The target is the putative glycosyltransferase EpsD from Thermodesulfobacteriota: MIYSGSFGVKDGVPQLLDAFDRLAVRHGSLRLIMTGTGSDQKMKEALDRINASPAKNRIEYLGYLDDEKYYAVLSDADIPCMTRMESDYANAGFPFKLGEFLATGKPVIASNVSDIGVYLEDRQDVMLVKPGDAGEIEAAVEYLLSNQNIALKIGKSGRDKALQLFDYRLQGRALLDFLHAV

The starting design was a 93-residue minibinder: GLKSFMIDIAELLIGIDSPDAKETLKKIIKKNKKTIEESPELKKVVKQLKKINKYLDMLEKNPELAPIYYIKILEAAKDLVQILLKEYKEENQ

Backbone model:
């Protein structure tokens, strides 16, 4: 499992860690990698919660990673997790970070925030969870671990959706269309 | 001028998966050097083009990660297109 993001109250980190603690009792090889940064206070709170985990030896906090290291670590993970409880920005469209996670071809767990459910089908392209619900995170991970063939299909479908939604050629066409209209 | 620069960038983005995309990107910057130097906003476009070049390099080094790098290229492309559209509208008011 990998988490990448900030460590604010709205980022769902406590709920992710609660889910991981429960899963770790049943899955001895399960590991959680955490990357990113936050304010000094939020980082301390997150590290204190990690150190209180019964499974702390299977949680790795890597801090901030440069792009090359980050994408290598992200691509090596088996289950990318986006646990943000609400978006701080306009909720029109699809988050680029979720696109990055889907592009790995791995099964992604995402909080059902913004317009994600408009573009992605739950349990087919992504595992959608109720924002702030540790039980749904736990159930989603358990499902993926117990159904590896289905997990592979979800990962492939999510990658295909991300590449369809993030077509860079459309930006070039939009620019040409603008120039032809003026 | 600006319109020529915008056409060159549009063609780059449509063909970004071409094996010569990095060479094309370098040629665009060189061809439009004078236009870029005259505009602080077009220097921001060059900054985004340099990000695209970086991700094309990383894609060559790690082909298995190509889908991730194409999404990063799209993010930079969206930003630079918005700058170009704004500059064209201001110049042609």
């Amino acid at each position: 499992m990998i988490y990448s993001g900030s460590f604010g109250v709205k980022d769902g980190v406590p709920q992710l860690l609660d889910a991981f603690d429960r899963l770790a009792v049943r899955h001895g090889s399960l590991r959680l990698i955490m990357t990113g940064t936050g304010s000094d206070q939020k980082m301390k709170e997150a590290l204190d919660r990690i150190n209180a985990s019964p499974a702390k030896n299977r949680i790795e906090y890597l801090g901030y990673l440069d792009d090359e290291k980050y994408y290598a670590v992200l691509s090596d993970a088996d289950i990318p997790c986006m646990t943000r409880m609400e978006s701080d920005y306009a909720n029109a469209g699809f988050p680029f970070k979720l696109g990055e996670f889907l592009a790995t071809g791995k099964p992604v767990i995402a909080s059902n925030v913004s317009d994600i459910g408009v573009y992605l089908e739950d349990r087919q392209d992504v595992m959608l969870v109720k924002p702030g619900d540790a039980g749904e995170i736990e159930a989603a991970v358990e499902y993926l671990l117990s159904n590896q063939n289905i997990a592979l299909k979800i990962g492939k479908s999510g990658r295909d959706k991300a590449l369809q939604l993030f077509d860079y050629r459309l930006q070039g066409r939009a620019l040409l269309d603008f120039l032809h209209a003026v | 001028g600006l319109k020529s620069f915008m056409i060159d960038i549009a063609e780059l983005l449509i063909g970004i998966d071409s094996p010569d995309a990095k060479e094309t990107l370098k040629k665009i910057i060189k061809k439009n050097k004078k236009t870029i130097e005259e505009s602080p906003e077009l220097k921001k476009v060059v900054k985004q083009l340099k990000k695209i070049n970086k991700y094309l390099d990383m894609l060559e080094k790690n082909p298995e990660l190509a889908p991730i790098y194409y999404i990063k290229i799209l993010e930079a492309a969206k930003d630079l297109v918005q700058i170009l559209l704004k500059e064209y509208k201001e110049e042609n008011q």

The site was mostly helical. Binder helix 1 lay across the target's Gly172, Leu175, Leu176 and Leu179, while helix 4 ran from the target's Tyr71 and Ala103, past Glu100, Phe96 and Tyr168, to Phe178. Helix 3 met an acidic edge formed by the target's Asp67 and Glu68. All structures and binding effects here come from computation, not experiment.

## Mutant 1: positions 58, 65 and 67

With methionine 58 to glutamine, leucine 65 to asparagine and proline 67 to aspartate, predicted affinity was lower than at the start. Met58 had rested against the target's acidic edge, Leu65 had grazed its Tyr71, and Pro67 had met its Ala103 and Arg159. Losing three nonpolar side chains may have been too much, but no reliable complex emerged to check this.

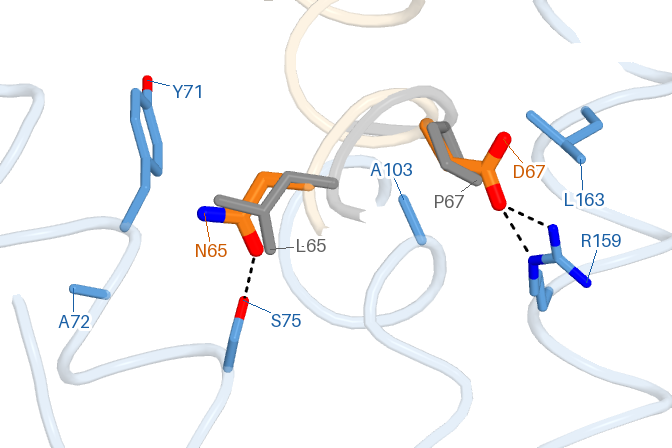
Proline 67 to aspartate and leucine 65 to asparagine (old side chains gray, new orange) near target Tyr71, Ala103 and Arg159 (blue). Here and below, any dashes link polar atoms that lie close in one sampled model; a bond that most other predictions lack is treated as absent in the text.

## Mutant 2: positions 17, 55 and 72

Under aspartate 17 to tyrosine, tyrosine 55 to asparagine and lysine 72 to leucine, computed affinity went down. Asp17 and Lys72 had formed salt bridges with the target's Arg169 and Glu100, and Tyr55 a hydrogen bond with its Asp67. The mutant's placement was uncertain, but neutral replacements could preserve neither bridge.

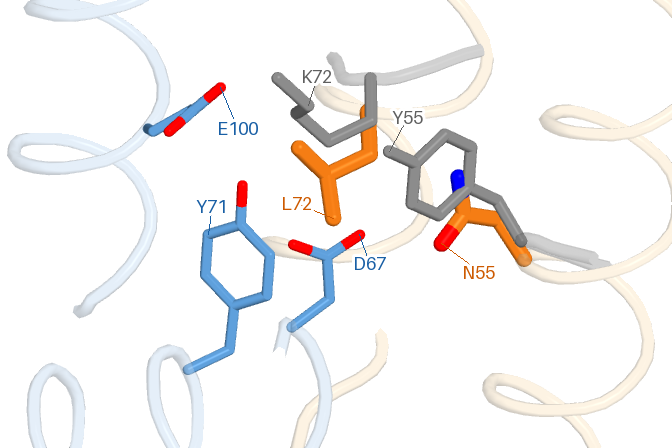
Lysine 72 to leucine and tyrosine 55 to asparagine, with target Asp67, Tyr71 and Glu100.

## Mutant 3: positions 71 and 72

Isoleucine 71 to histidine with lysine 72 to isoleucine made for a worse predicted binder. The binder's Ile71 had fitted against the target's Gly99, Glu100 and Phe166. No dependable pose resulted; a polar ring there, or the loss of the neighboring salt bridge, could have been responsible.

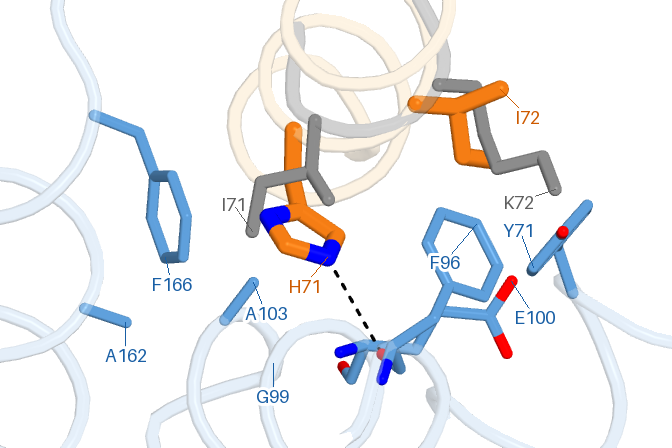
Isoleucine 71 to histidine and lysine 72 to isoleucine, with target Gly99, Glu100 and Phe166.

## Mutant 4: positions 6, 69 and 71

The binder was altered by methionine 6 to valine, tyrosine 69 to leucine and isoleucine 71 to serine. Its modelled grip loosened. Met6 had covered the target's Leu175, Phe178 and Leu179, and Tyr69 its Tyr71. All three replacements were smaller, suggesting lost packing, though the new geometry was unresolved.

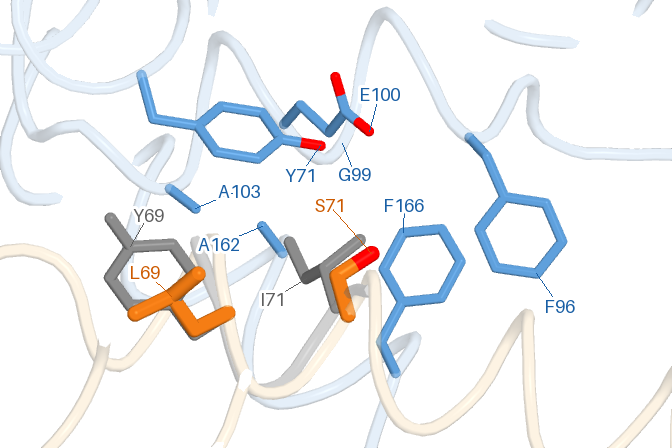
Isoleucine 71 to serine and tyrosine 69 to leucine, with target Tyr71, Gly99 and Phe166.

## Mutant 5: positions 65, 75 and 84

Engineered into the starting design, leucine 65 to valine, glutamate 75 to phenylalanine and leucine 84 to alanine weakened predicted binding. Both leucines had been marginal contacts, while Glu75 lay on the target's Phe96, close to its Glu100. Removing that like-charge pairing might have been expected to help, and without a trustworthy pose the loss went unexplained.

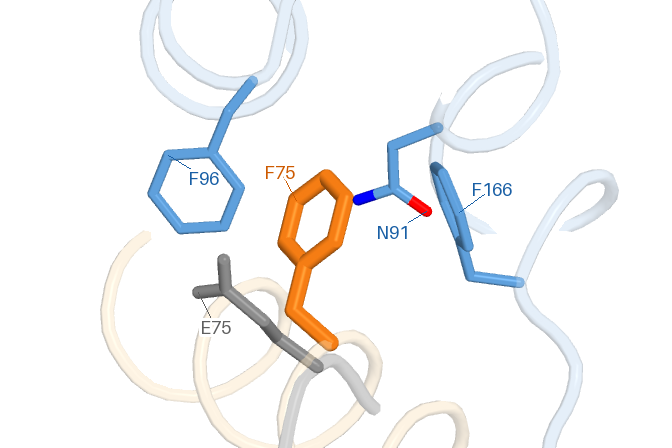
Glutamate 75 to phenylalanine, with target Asn91, Phe96 and Phe166.

## Mutant 6: positions 70, 71 and 75

Tyrosine 70 to tryptophan, isoleucine 71 to tyrosine and glutamate 75 to methionine left the computed hold looser. The original residues had leaned on the target's Tyr168, Phe166 and Phe96, respectively. Larger rings may have crowded this aromatic patch, although the mutant could not be placed reliably.

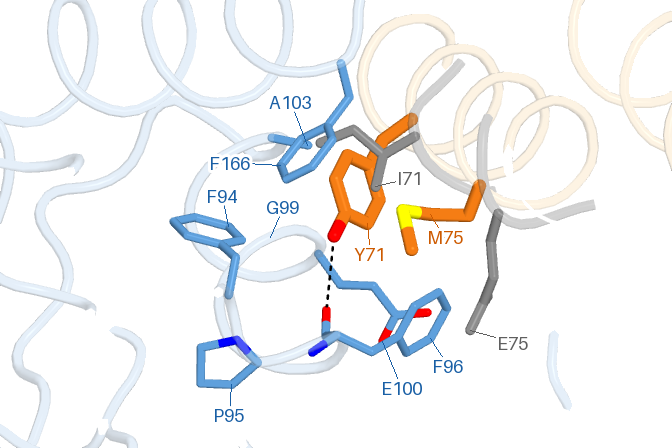
Isoleucine 71 to tyrosine and glutamate 75 to methionine, with target Phe96, Glu100 and Phe166.

## Mutant 7: positions 16, 26 and 65

With isoleucine 16 to leucine, lysine 26 to glutamate and leucine 65 to lysine, predicted affinity was lower. Ile16 had touched the target's Tyr168, Leu65 was peripheral, and Lys26 on helix 2 had no lasting contact. The complex was poorly defined, and these contacts offered no clear cause.

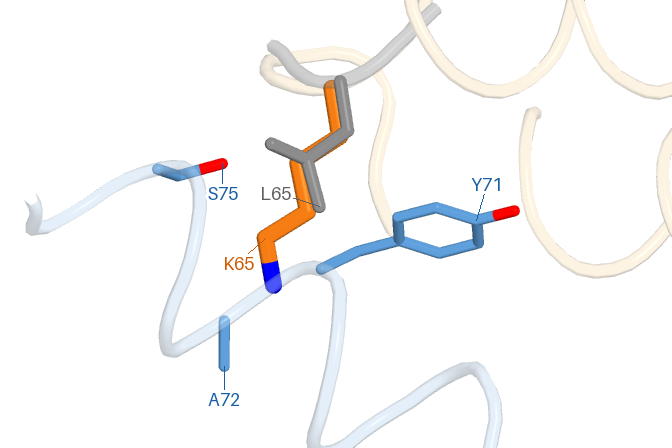
Leucine 65 to lysine, with target Tyr71, Ala72 and Ser75.

## Mutant 8: positions 16, 55 and 85

Under isoleucine 16 to leucine, tyrosine 55 to phenylalanine and leucine 85 to tyrosine, computed affinity went up. Leu16 stayed on the target's Tyr168, and Phe55 gave up the hydrogen bond to its Asp67. Tyr85, on helix 4, kept the contacts with target Leu175 and Phe178, perhaps covering them better with its ring, though no mutation was tested alone. This became the working design.

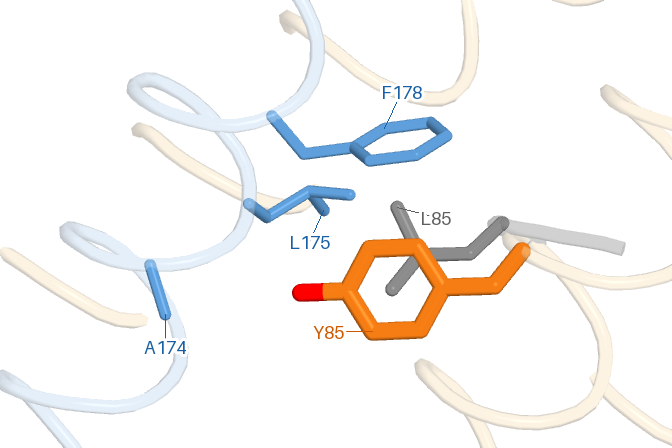
Leucine 85 to tyrosine, with target Ala174, Leu175 and Phe178.

## Mutant 9: positions 65, 69 and 77

Leucine 65 to methionine, tyrosine 69 to tryptophan and alanine 77 to glycine made for a worse predicted binder than the working design. Met65 settled onto the target's Ser75, and Trp69 stayed against its Tyr71. The contacts explained little; glycine may have destabilized helix 4.

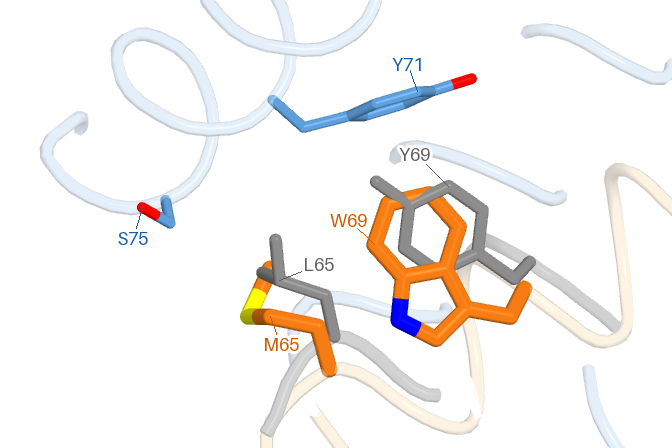
Leucine 65 to methionine and tyrosine 69 to tryptophan, with target Tyr71 and Ser75.

## Mutant 10: positions 10, 16 and 85

The working design received alanine 10 to aspartate, leucine 16 to phenylalanine and tyrosine 85 to tryptophan. Its modelled grip loosened sharply. Ala10 had nestled against the target's Gly172, Leu175 and Leu176, where burying a carboxylate should be costly. With no reliable pose, the bulkier residues at 16 and 85 also remained suspects.

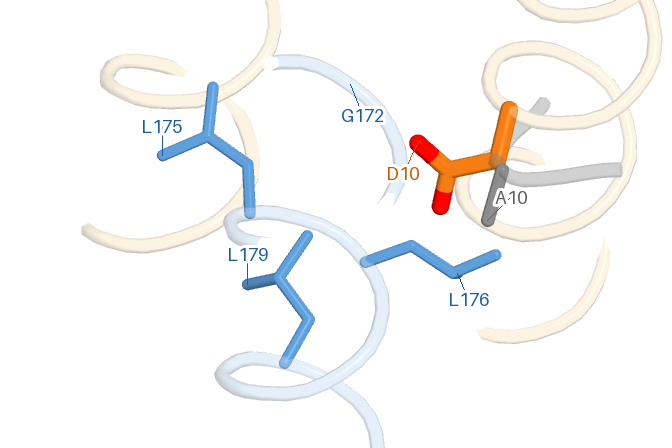
Alanine 10 to aspartate, with target Gly172, Leu175, Leu176 and Leu179.

## Mutant 11: positions 42 and 79

Built into the working design, leucine 42 to proline and aspartate 79 to asparagine greatly tightened predicted binding. Neither position had a persistent target contact, before or after. On helix 1, however, Lys3 gained hydrogen bonds to the backbone of target Leu179 and Val182, and Ile7 reached target Leu176, while Met6, Ala10 and Leu13 lost some packing. Proline in helix 3 may have adjusted the bundle, but the contacts did not establish a mechanism. Both mutations were kept.

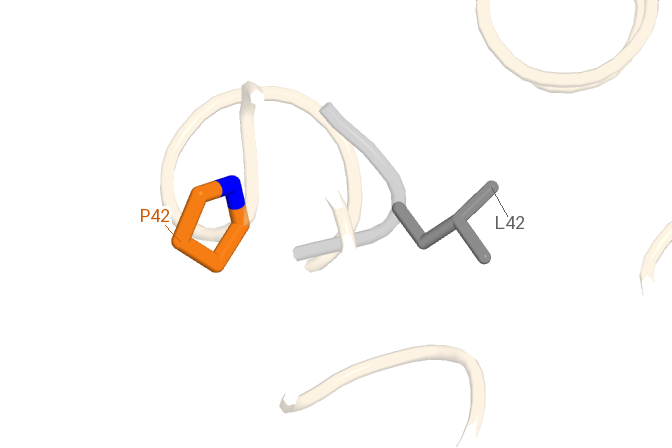
Leucine 42 to proline, with the old binder laid onto the new pose and no target residue near enough to draw.

## Mutant 12: positions 67 and 74

Proline 67 to valine and leucine 74 to alanine left the predicted hold far looser. Val67 made closer contact with the target's Ala103 and Leu163. Leu74, though, had filled the space among the target's Phe96, Phe166, Tyr168 and Gln171, and alanine only brushed the last two. The resulting cavity was the likelier cause.

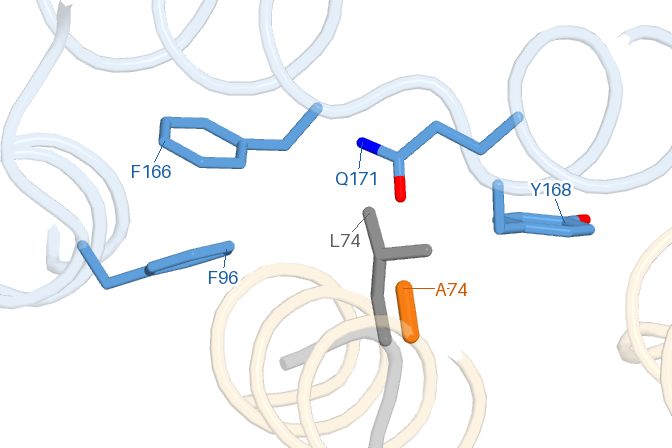
Leucine 74 to alanine, with target Phe96, Phe166, Tyr168 and Gln171.

## Mutant 13: positions 54, 58 and 72

With lysine 54 to leucine, methionine 58 to leucine and lysine 72 to histidine, computed affinity was far below the working design's. The lysines' salt bridges to target Asp67 and Glu100 disappeared, and Leu58 retained only target Glu68. His72 hydrogen-bonded to the target's Tyr71 and Glu100, but that apparently could not replace the lost charge pairing.

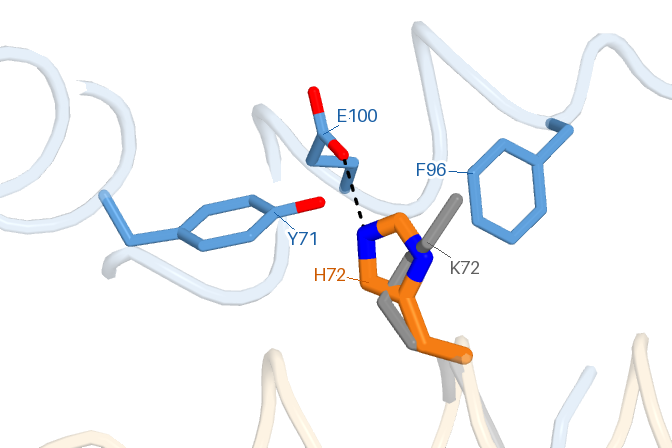
Lysine 72 to histidine, with target Tyr71, Phe96 and Glu100.

## Mutant 14: positions 58, 62 and 67

Under methionine 58 to leucine, asparagine 62 to histidine and proline 67 to aspartate, predicted affinity rose. Asn62 had scarcely reached the target's Glu68; His62 hydrogen-bonded to it, with Leu58 and Lys61 packed alongside. The binder's new Asp67 turned a glancing contact with target Arg159 into a salt bridge. These polar pairings plausibly drove the gain, and all three mutations were carried forward. Two had appeared in weaker mutants, which shows how a combination can obscure its parts.

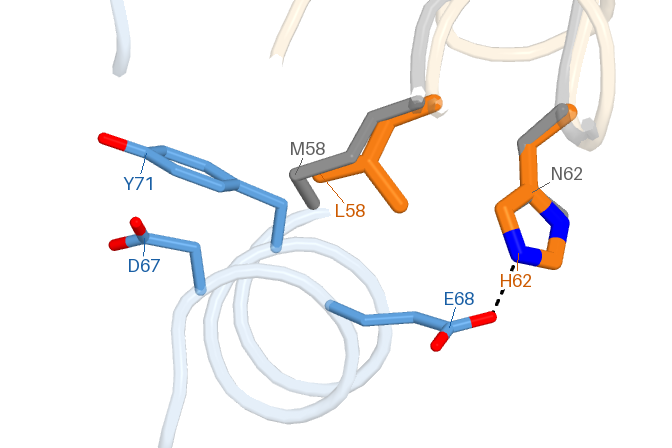
Methionine 58 to leucine and asparagine 62 to histidine, with target Asp67, Glu68 and Tyr71.

## Mutant 15: positions 68, 69 and 70

Isoleucine 68 to valine, tyrosine 69 to lysine and tyrosine 70 to methionine made for a poorer modelled binder. Val68 added contacts with the target's Glu100 and Thr104, but Lys72 lost its packing against target Tyr71 and Glu100. Lys69 and Met70 still met the target's Tyr71 and Tyr168, though flexible chains may have suited those rings less well than tyrosines had.

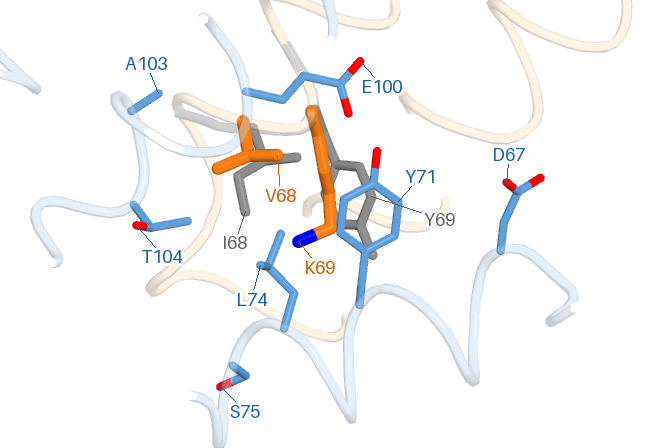
Isoleucine 68 to valine and tyrosine 69 to lysine, with target Tyr71, Glu100, Ala103 and Thr104.

## Mutant 16: positions 13, 70 and 88

The binder was altered by leucine 13 to phenylalanine, tyrosine 70 to leucine and tyrosine 88 to methionine. Its computed grip slackened. The positions kept their respective target partners, Gly172, Tyr168 and, faintly, Val182, so the contacts gave no clear explanation.

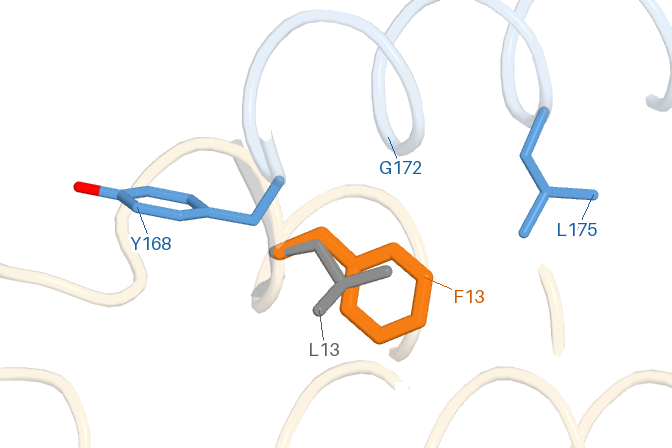
Leucine 13 to phenylalanine, with target Tyr168, Gly172 and Leu175.

## Mutant 17: positions 67, 71 and 81

Introduced into the working design, aspartate 67 to leucine, isoleucine 71 to threonine and valine 81 to tyrosine loosened predicted binding. Leu67 forfeited the salt bridge to target Arg159, and Thr71 kept target Phe96 but lost Gly99 and Phe166. Tyr81 added a hydrogen bond to the backbone of target Leu175 and reached its Leu179, seemingly too little to compensate.

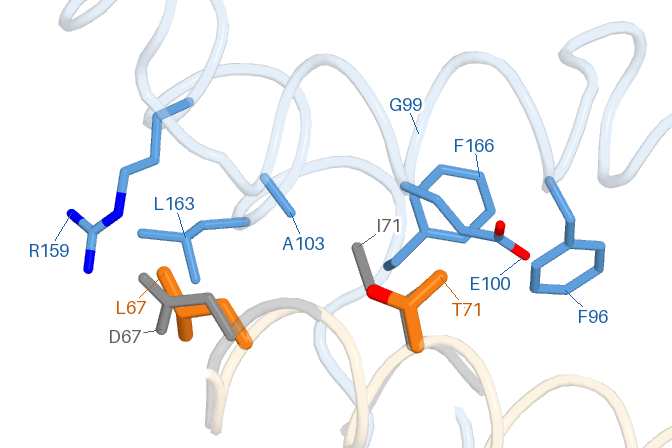
Isoleucine 71 to threonine and aspartate 67 to leucine, with target Phe96, Gly99, Arg159 and Phe166.

## Mutant 18: positions 61 and 62

Lysine 61 to alanine and histidine 62 to tyrosine left the predicted hold about as it was. Ala61 lost a salt bridge to target Glu68, while Tyr62 reproduced the histidine's hydrogen bond and packing there. That bridge may have been dispensable, or tyrosine may have offset its loss. Neither mutation was kept.

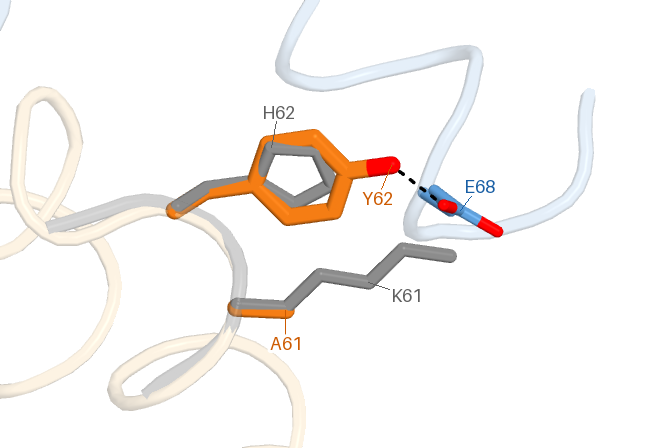
Histidine 62 to tyrosine and lysine 61 to alanine, with target Glu68.

## The final design

The best design was mutant 14, which inherited the mutations of mutants 8 and 11 and was predicted to bind far better than the start: GLKSFMIDIAELLIGLDSPDAKETLKKIIKKNKKTIEESPEPKKVVKQLKKINKFLDLLEKHPELADIYYIKILEAAKNLVQILYKEYKEENQ

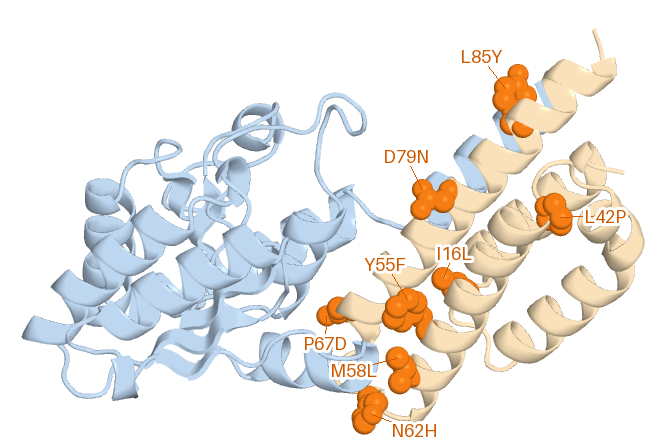
The final complex, with the target pale blue, the binder pale orange and side chains that differ from the start as orange spheres.

## What this target wants

The predictions favor a hydrophobic center on binder helix 4, with Ile71 and Leu74 supplying medium-sized aliphatic side chains to the target's Phe96 and Phe166. Around them, they favor aromatics at binder positions 69, 70 and 85, against the target's Tyr71, Tyr168 and Phe178. On helix 1, a small Ala10 flanked by Ile7 and Ile14 suits the target's leucine-rich surface, with Lys3 reaching its backbone.

The favored rim is complementary in charge: binder Lys54 and Lys72 pair with target Asp67 and Glu100, and binder Asp17 and Asp67 with target Arg169 and Arg159. A hydrogen-bonding ring at binder position 62 suits target Glu68. The binder's Pro42 and Asn79 are worth keeping together, although they lie outside the interface.

The predictions argue most strongly against charge at binder position 10, truncation at 74 and removal of the lysines at 54 and 72. They also disfavor polar or bulky replacements at 71. Because every mutant carried several mutations, each of these single-position preferences remains an inference.